The target is a response regulatory domain-containing protein from Sphingobacterium.

Target sequence: MDTKSKCKIVYADDAMIHHVMMKAMAQSHSLDLVYCASNGRDLINYLIEHPKTLPEVCILDLHMPILNGIETAKIVRDKFPSIRIFGLTSSSDESERIEMLAGGVEQIFSKEDMSALLQQIC

Starting minibinder sequence: SLRARRERRLKTLQGMHRLAVKFDKEVAAAPEGVDTKKQRAENAQAFIEFKAGLRKEIKETKALLGL

Predicted structure:
């Protein structure tokens, strides 16, 4: 029995540089970053297409095109209730943070605190 | 306005550069995990390239703003 399986995570952010940063940081924290989506729709499509291998954790940026982090969180909560949802955003707008939490986001971190997020999610 | 858009871009680029500097150090200082020497070297190189690209874009954006 293989007991070395890493915790699987997915990340949605519209900036490629943040995808590269998350990949490097996830590897440093022994996490399996299985997909980086460019927006919430891309993320939702990935989850729909991989129903037998759902991640344990979904990390969402707030401001993304097409489907933003708040909208995405609500869909993930409703369609994939086993996935824990975290926010990772540069926004300091309190009303937006409240909306993310109301939409099913468990906790929100600033992007500067990515290491703290990755240390606690699995 | 064009100037306001460039000011927002400058702040975004500077924020990305600060994150790249911070995470480069954190990746380099992390204990040996499941990542390989090759993965760590590739990530370090990616941070070098991103930081250099960001510095160039920051310089160009500042020039457009007269800074």
């Amino acid at each position: 029995m293989d007991t070395k399986s890493k915790c699987k995570i997915v990340y949605a952010d519209d900036a490629m540089i943040h995808h590269v940063m998350m990949k490097a940081m996830a590897q440093s924290h022994s996490l399996d970053l299985v997909y980086c989506a460019s927006n919430g729709r891309d993320l939702i499509n990935y989850l729909i297409e991989h129903p037998k291998t759902l991640p344990e954790v979904c990390i969402l940026d707030l401001h993304m095109p097409i489907l933003n982090g708040i909208e995405t969180a609500k869909i993930v909560r409703d369609k994939f209730p086993s996935i824990r949802i975290f926010g990772l955003t540069s926004s300091s707008d309190e009303s937006e943070r409240i909306e993310m939490l109301a939409g099913g986001v468990e906790q929100i971190f600033s992007k500067e605190d990515m290491s703290a997020l990755l240390q606690q999610i699995c | 306005s064009l100037r306001a858009r460039r000011e927002r871009r400058l702040k975004t680029l500077q924020g990305m550069h600060r994150l790249a500097v911070k995470f480069d150090k954190e990746v380099a200082a992390a204990p040996e995990g499941v990542d390989t020497k090759k993965q760590r070297a590739e990530n370090a190189q990616a941070f070098i390239e991103f930081k250099a690209g960001l510095r160039k874009e920051i310089k160009e954006t500042k020039a457009l703003l007269g800074l």

All structures and binding effects here are model predictions, and experiments might show something different.

## Round 1: L19K

The mutation L19K, in the binder's first helix, made the modelled interaction much weaker. L19 had rested against target M21, K111 and E112, but with lysine there the binder could not be placed with confidence. A lysine near a glutamate can look attractive, yet leucine probably served as nonpolar packing against the methionine and the carbon portions of its charged neighbours. The starting design remained the parent sequence.

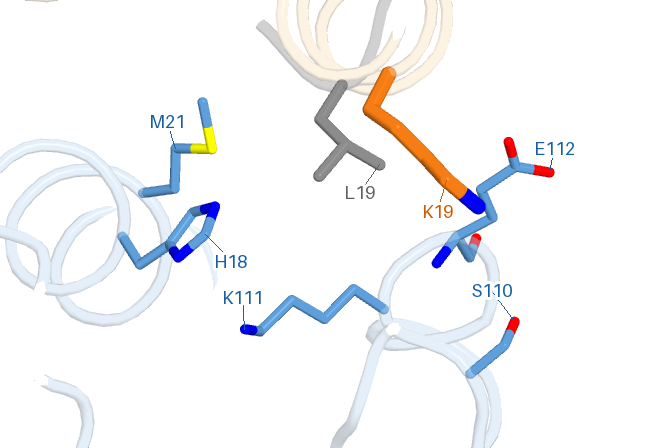
L19K laid onto the earlier design's pose, with the old side chain in gray, the new one in orange, and target H18, M21, S110, K111 and E112 in blue. The close-ups each come from a single predicted structure, whose polar contacts are dashed; the text follows the consensus of the predictions, so the two can differ.

## Round 2: Q39T

With Q39T in the second helix, the modelled interaction weakened sharply, and the mutation was dropped. Binder Q39 had lain against target Q27, which the shorter threonine only grazed. A salt bridge appeared between binder R18 and target E112 without making up the difference. Lost reach may have been the cause, perhaps along with threonine's poorer fit to a helix.

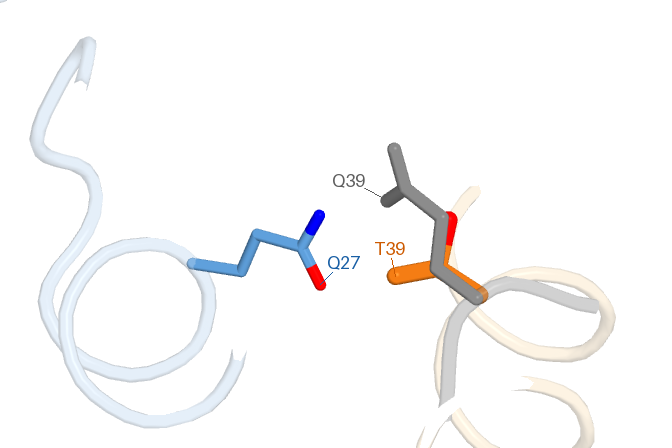
Q39T shown beside target Q27.

## Round 3: E32D

E32D, in the binder's loop, left the modelled interaction essentially unchanged. Neither acidic side chain kept up a contact with the target, which probably explained the tolerance. A backbone hydrogen bond formed between binder V34 and target S30 with no evident benefit, and the parent sequence kept E32.

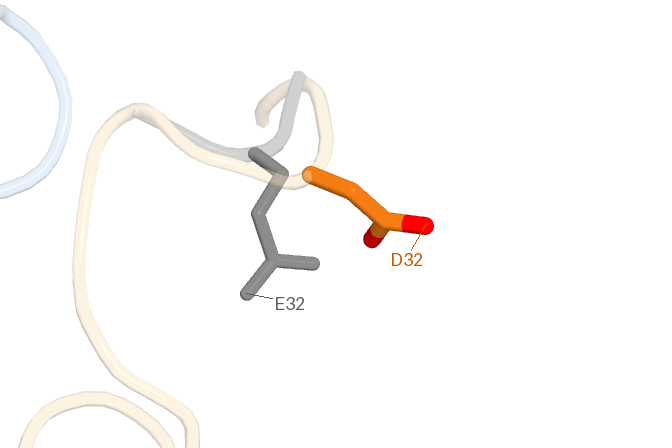
E32D, with no target residue near enough to be drawn.

## Round 4: E26Q

A much weaker modelled interaction followed E26Q in the first helix, so it was set aside. Binder E26 had leaned on target M25, whereas the variant had no reliable bound arrangement. Glutamine is nearly the same size as glutamate, which suggested that the charge mattered, although a contact with methionine did not explain why.

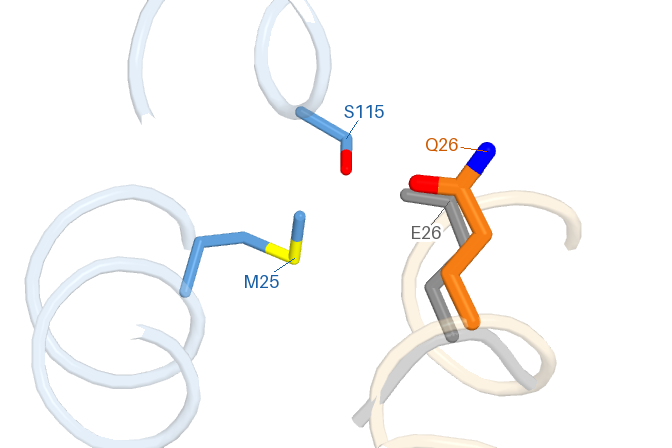
E26Q with target M25 and S115.

## Round 5: F23L

F23L, also in the first helix, greatly weakened the modelled interaction and was not kept. The binder's phenylalanine had sat against target M21, M25 and M114, and with leucine the docking became uncertain. Methionine side chains pack well around aromatic rings. Leucine preserved the hydrophobic character but probably lacked the breadth to cover this patch.

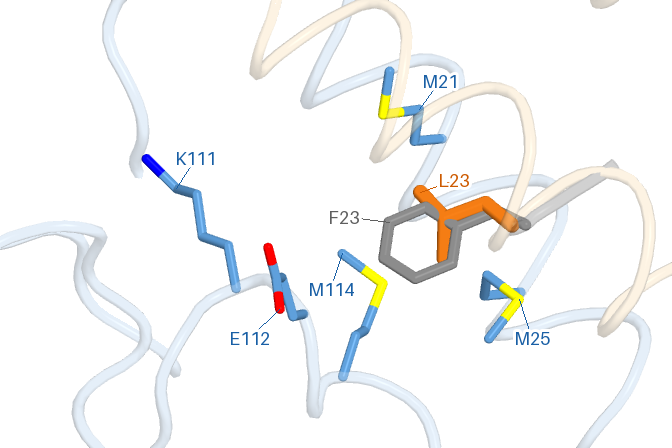
F23L overlaid on the earlier design's pose, among target M21, M25, K111, E112 and M114.

## Round 6: E26Y

The mutation E26Y left the modelled interaction far weaker than that of the parent sequence. Where glutamate had met target M25, tyrosine gave no trustworthy complex to inspect. An aromatic ring might have seemed a good partner for methionine, but both neutral replacements at this position had now fared badly, hinting again at a role for the charge. Binder E26 stayed.

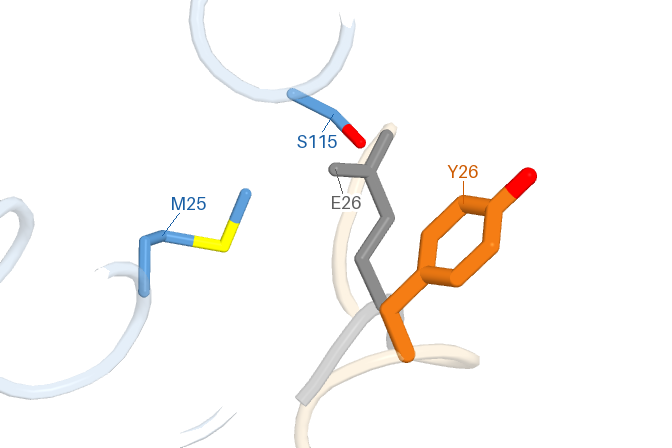
E26Y placed on the earlier design's pose, near target M25 and S115.

## Round 7: A46V

When A46V was made in the second helix, the modelled interaction got weaker. Alanine had only brushed target V20, and the larger valine did no more, while binder D35 lost its contact with target Q27. The branched side chain may have disturbed the helix without adding useful packing, and the mutation was discarded.

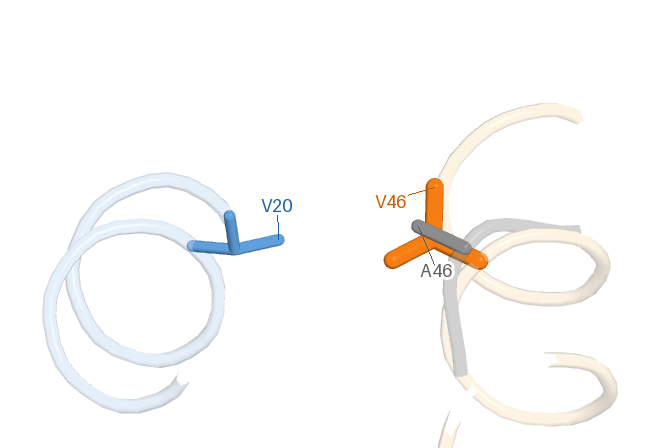
A46V next to target V20.

## Round 8: F23W

F23W weakened the modelled interaction by a wide margin and was not carried forward. Phenylalanine's fit against target M21, M25 and M114 gave way to a binder with no well-defined placement. Tryptophan is aromatic too, but its double ring was probably too bulky. Together with F23L, this pointed to a site sensitive to size and shape.

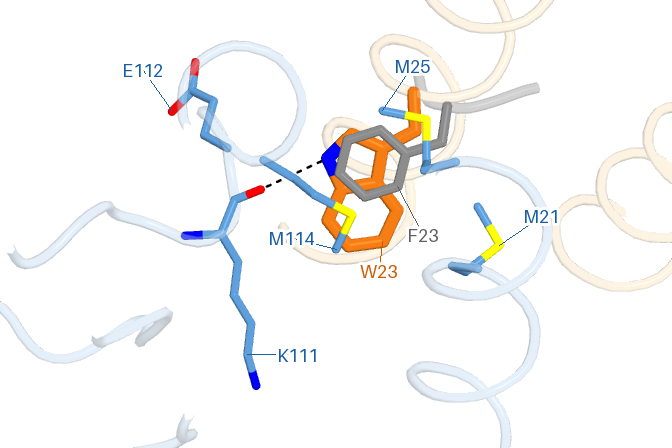
F23W among target M21, M25, K111, E112 and M114.

## Round 9: L19F

After L19F, the modelled interaction was much weaker, so the parent sequence retained leucine. That residue had fitted against target M21, K111 and E112, while the phenylalanine variant could not be docked convincingly. Being nonpolar was evidently not enough, and a rigid ring may not have suited the space available.

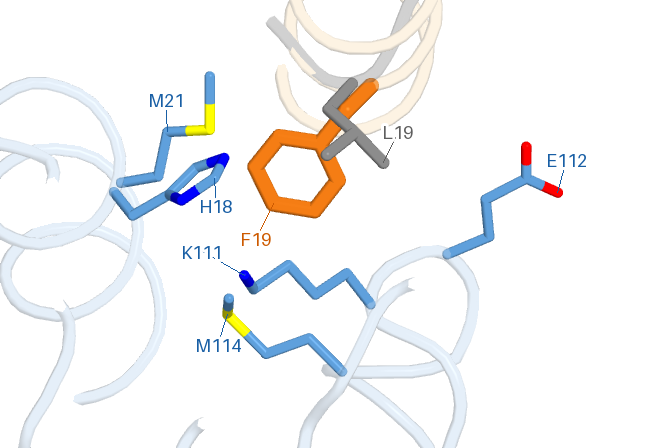
L19F superimposed on the earlier design's pose, with target H18, M21, K111, E112 and M114.

## Round 10: V34K

The loop mutation V34K produced a far weaker modelled interaction and was rejected. Valine had made glancing contact with target K6, Q27 and S30. Lysine skimmed only S30, and binder D35 came away from target Q27. Such light contacts hardly accounted for so large an effect, though a positive charge near target K6 could have displaced the loop.

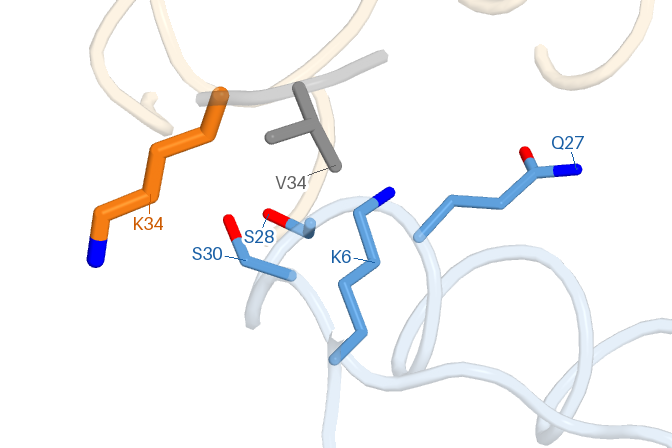
V34K with target K6, Q27, S28 and S30.

## Round 11: M16D

With M16D in the first helix, the modelled interaction became much stronger, and this variant became the parent sequence. Methionine had lain against target I17, whereas aspartate formed a hydrogen bond to target H18. A carboxylate is a good acceptor for a histidine NH, so this specific polar pairing plausibly outweighed the lost hydrophobic contact. The backbone hydrogen bond between binder V34 and target S30 also appeared, but it had brought no gain in round 3 and was the less likely explanation.

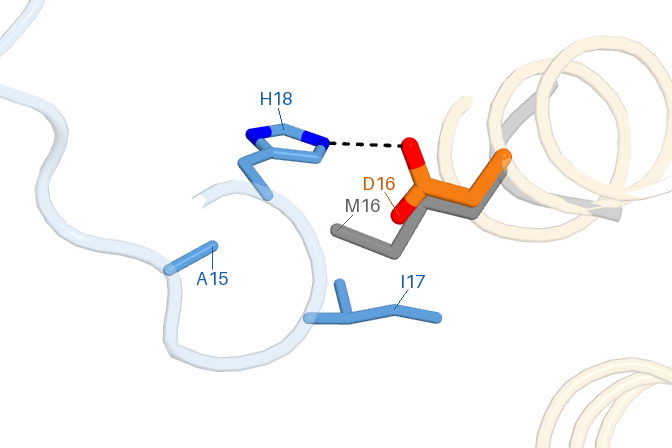
M16D beside target A15, I17 and H18.

## Round 12: F23S

F23S, made on the parent sequence that now carried D16, weakened the modelled interaction and was dropped. Serine still touched target M21 and M25 but did not reach M114 as phenylalanine had.

Elsewhere, binder D16 settled against target I17 and H18, and binder A20 met I17. Binder L54 left that same isoleucine, and the bond from binder V34 to target S30 disappeared. The binder seemed to have shifted around the smaller residue, perhaps making up for part of the missing ring.

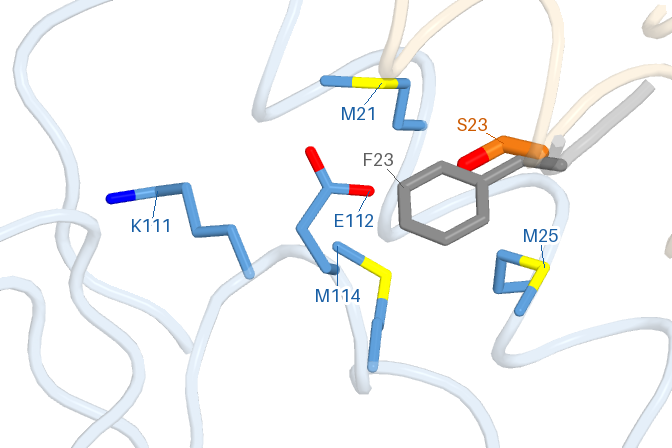
F23S facing target M21, M25, K111, E112 and M114.

## Round 13: L19W

L19W made the modelled interaction far weaker, and the parent sequence was left as it was. In place of leucine's packing with target M21, K111 and E112, there was no dependable binding geometry. Lysine, phenylalanine and tryptophan had all done poorly here, consistent with a site that suited a nonpolar side chain of moderate size.

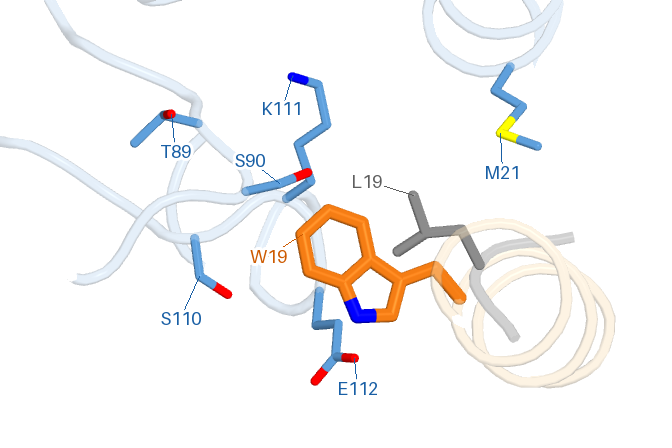
L19W laid onto the earlier design's pose, with target M21, T89, S90, S110, K111 and E112.

## Round 14: F23W

Tried this time alongside D16, F23W again gave a much weaker modelled interaction and was not retained. Tryptophan kept phenylalanine's contacts with target M21, M25 and M114 and also reached K111. Binder F47 gained contact with target M21, while the hydrogen bond between binder V34 and target S30 was lost. Touching more of the target did not mean fitting it better, and the larger ring probably crowded the site.

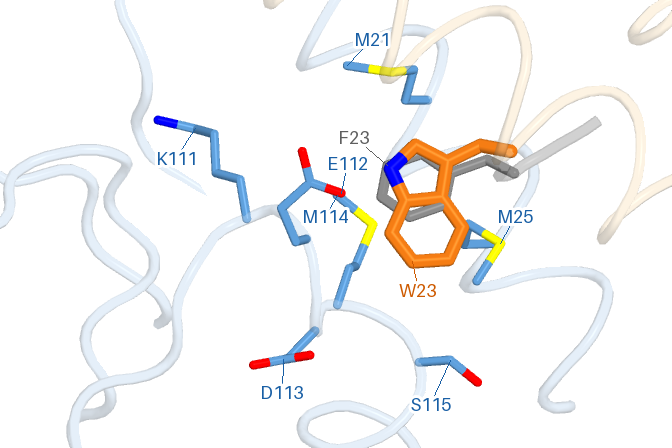
F23W surrounded by target M21, M25, K111, E112, D113, M114 and S115.

## Round 15: F23G

Under F23G the modelled interaction weakened severely, so phenylalanine stayed. With no side chain left to cover target M21, M25 and M114, the binder's position became uncertain. Glycine probably both emptied the site and loosened the first helix, which could explain why it cost more than serine had.

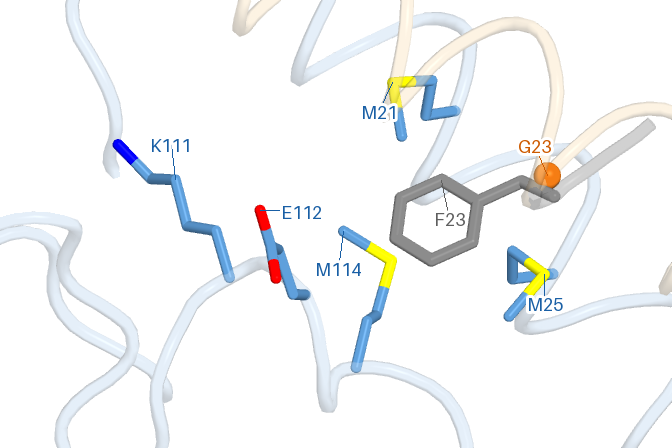
F23G opposite target M21, M25, K111, E112 and M114.

## Round 16: Q39M

Q39M resulted in a far weaker modelled interaction and was set aside. Methionine made only marginal contact with target Q27, glutamine's packing partner. In the loop, binder D35 picked up target S28, and binder V34 lost its hydrogen bond to target S30. Since methionine is about as long as glutamine, length alone could not explain both this result and Q39T. The polar amide may have been what suited this spot.

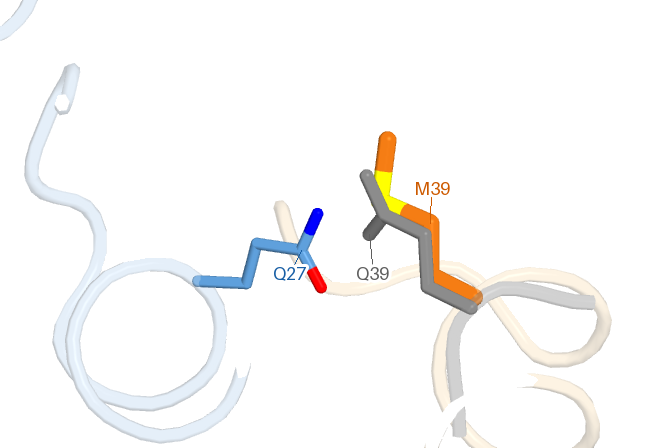
Q39M alongside target Q27.

## Round 17: N43G

Introducing N43G into the second helix greatly weakened the modelled interaction, and the parent sequence kept asparagine. That side chain had rested on target A24 and hydrogen-bonded to target Q27, while glycine made no lasting contact. The loop also lost the links from binder V34 to target S30 and from binder D35 to target Q27, although binder F47 gained target M21. Losing a polar anchor and making the helix more flexible probably both contributed.

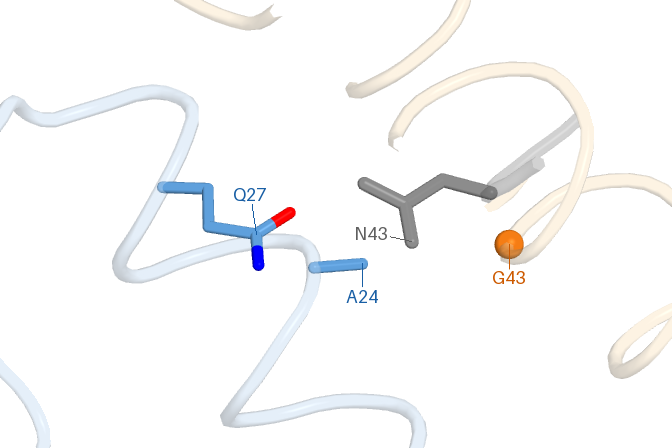
N43G with target A24 and Q27.

## Round 18: F50I

F50I, in the second helix, strengthened the modelled interaction and joined M16D in the parent sequence. Isoleucine lay against target I17 and V20, just as phenylalanine had. In addition, binder D16 now packed against target I17, and binder F47 against target M21. The smaller aliphatic side chain may have matched this aliphatic surface better and let both helices settle more closely.

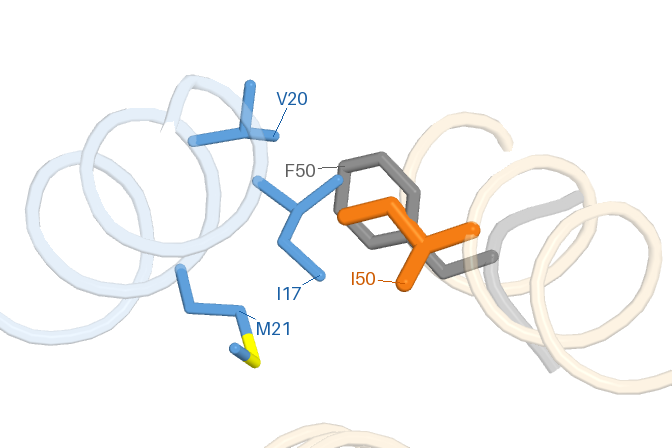
F50I against target I17, V20 and M21.

## What the predictions favor

The best design of the series carried M16D/F50I. Its predicted interface was confident, and its modelled interaction was much stronger than that of the starting design.

Final sequence: SLRARRERRLKTLQGDHRLAVKFDKEVAAAPEGVDTKKQRAENAQAFIEIKAGLRKEIKETKALLGL

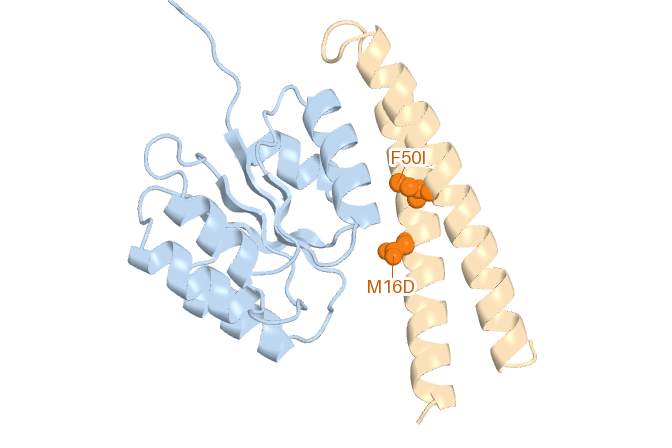
The whole final complex, with the target in pale blue, the binder in pale orange, and the side chains changed by M16D/F50I as orange spheres.

On the binder's first helix, the predictions favor closely sized hydrophobic residues: phenylalanine at position 23 against target M21, M25 and M114, and leucine at 19 against target M21, K111 and E112. Every replacement tried at either position weakened the modelled interaction. On either side they favor acidic residues, with aspartate at 16 to hydrogen-bond to target H18 and glutamate at 26 beside target M25, though the reason for the glutamate remained unclear.

On the second helix, they favor the amides Q39 and N43 facing target Q27, and isoleucine over phenylalanine at 50 against target I17 and V20. Binder V27, F47 and L54 completed the nonpolar face, while binder K22 and D35 met target E112 and Q27, respectively. None of these was varied, so their preferences were untested.

The predictions argue against lysine or large rings at binder position 19, a larger or smaller side chain at 23, removing the charge at 26, and giving up the amides at 39 and 43. They also disfavor lysine at 34 and valine at 46, where mutations weakened the modelled interaction even though the original residues had scarcely met the target.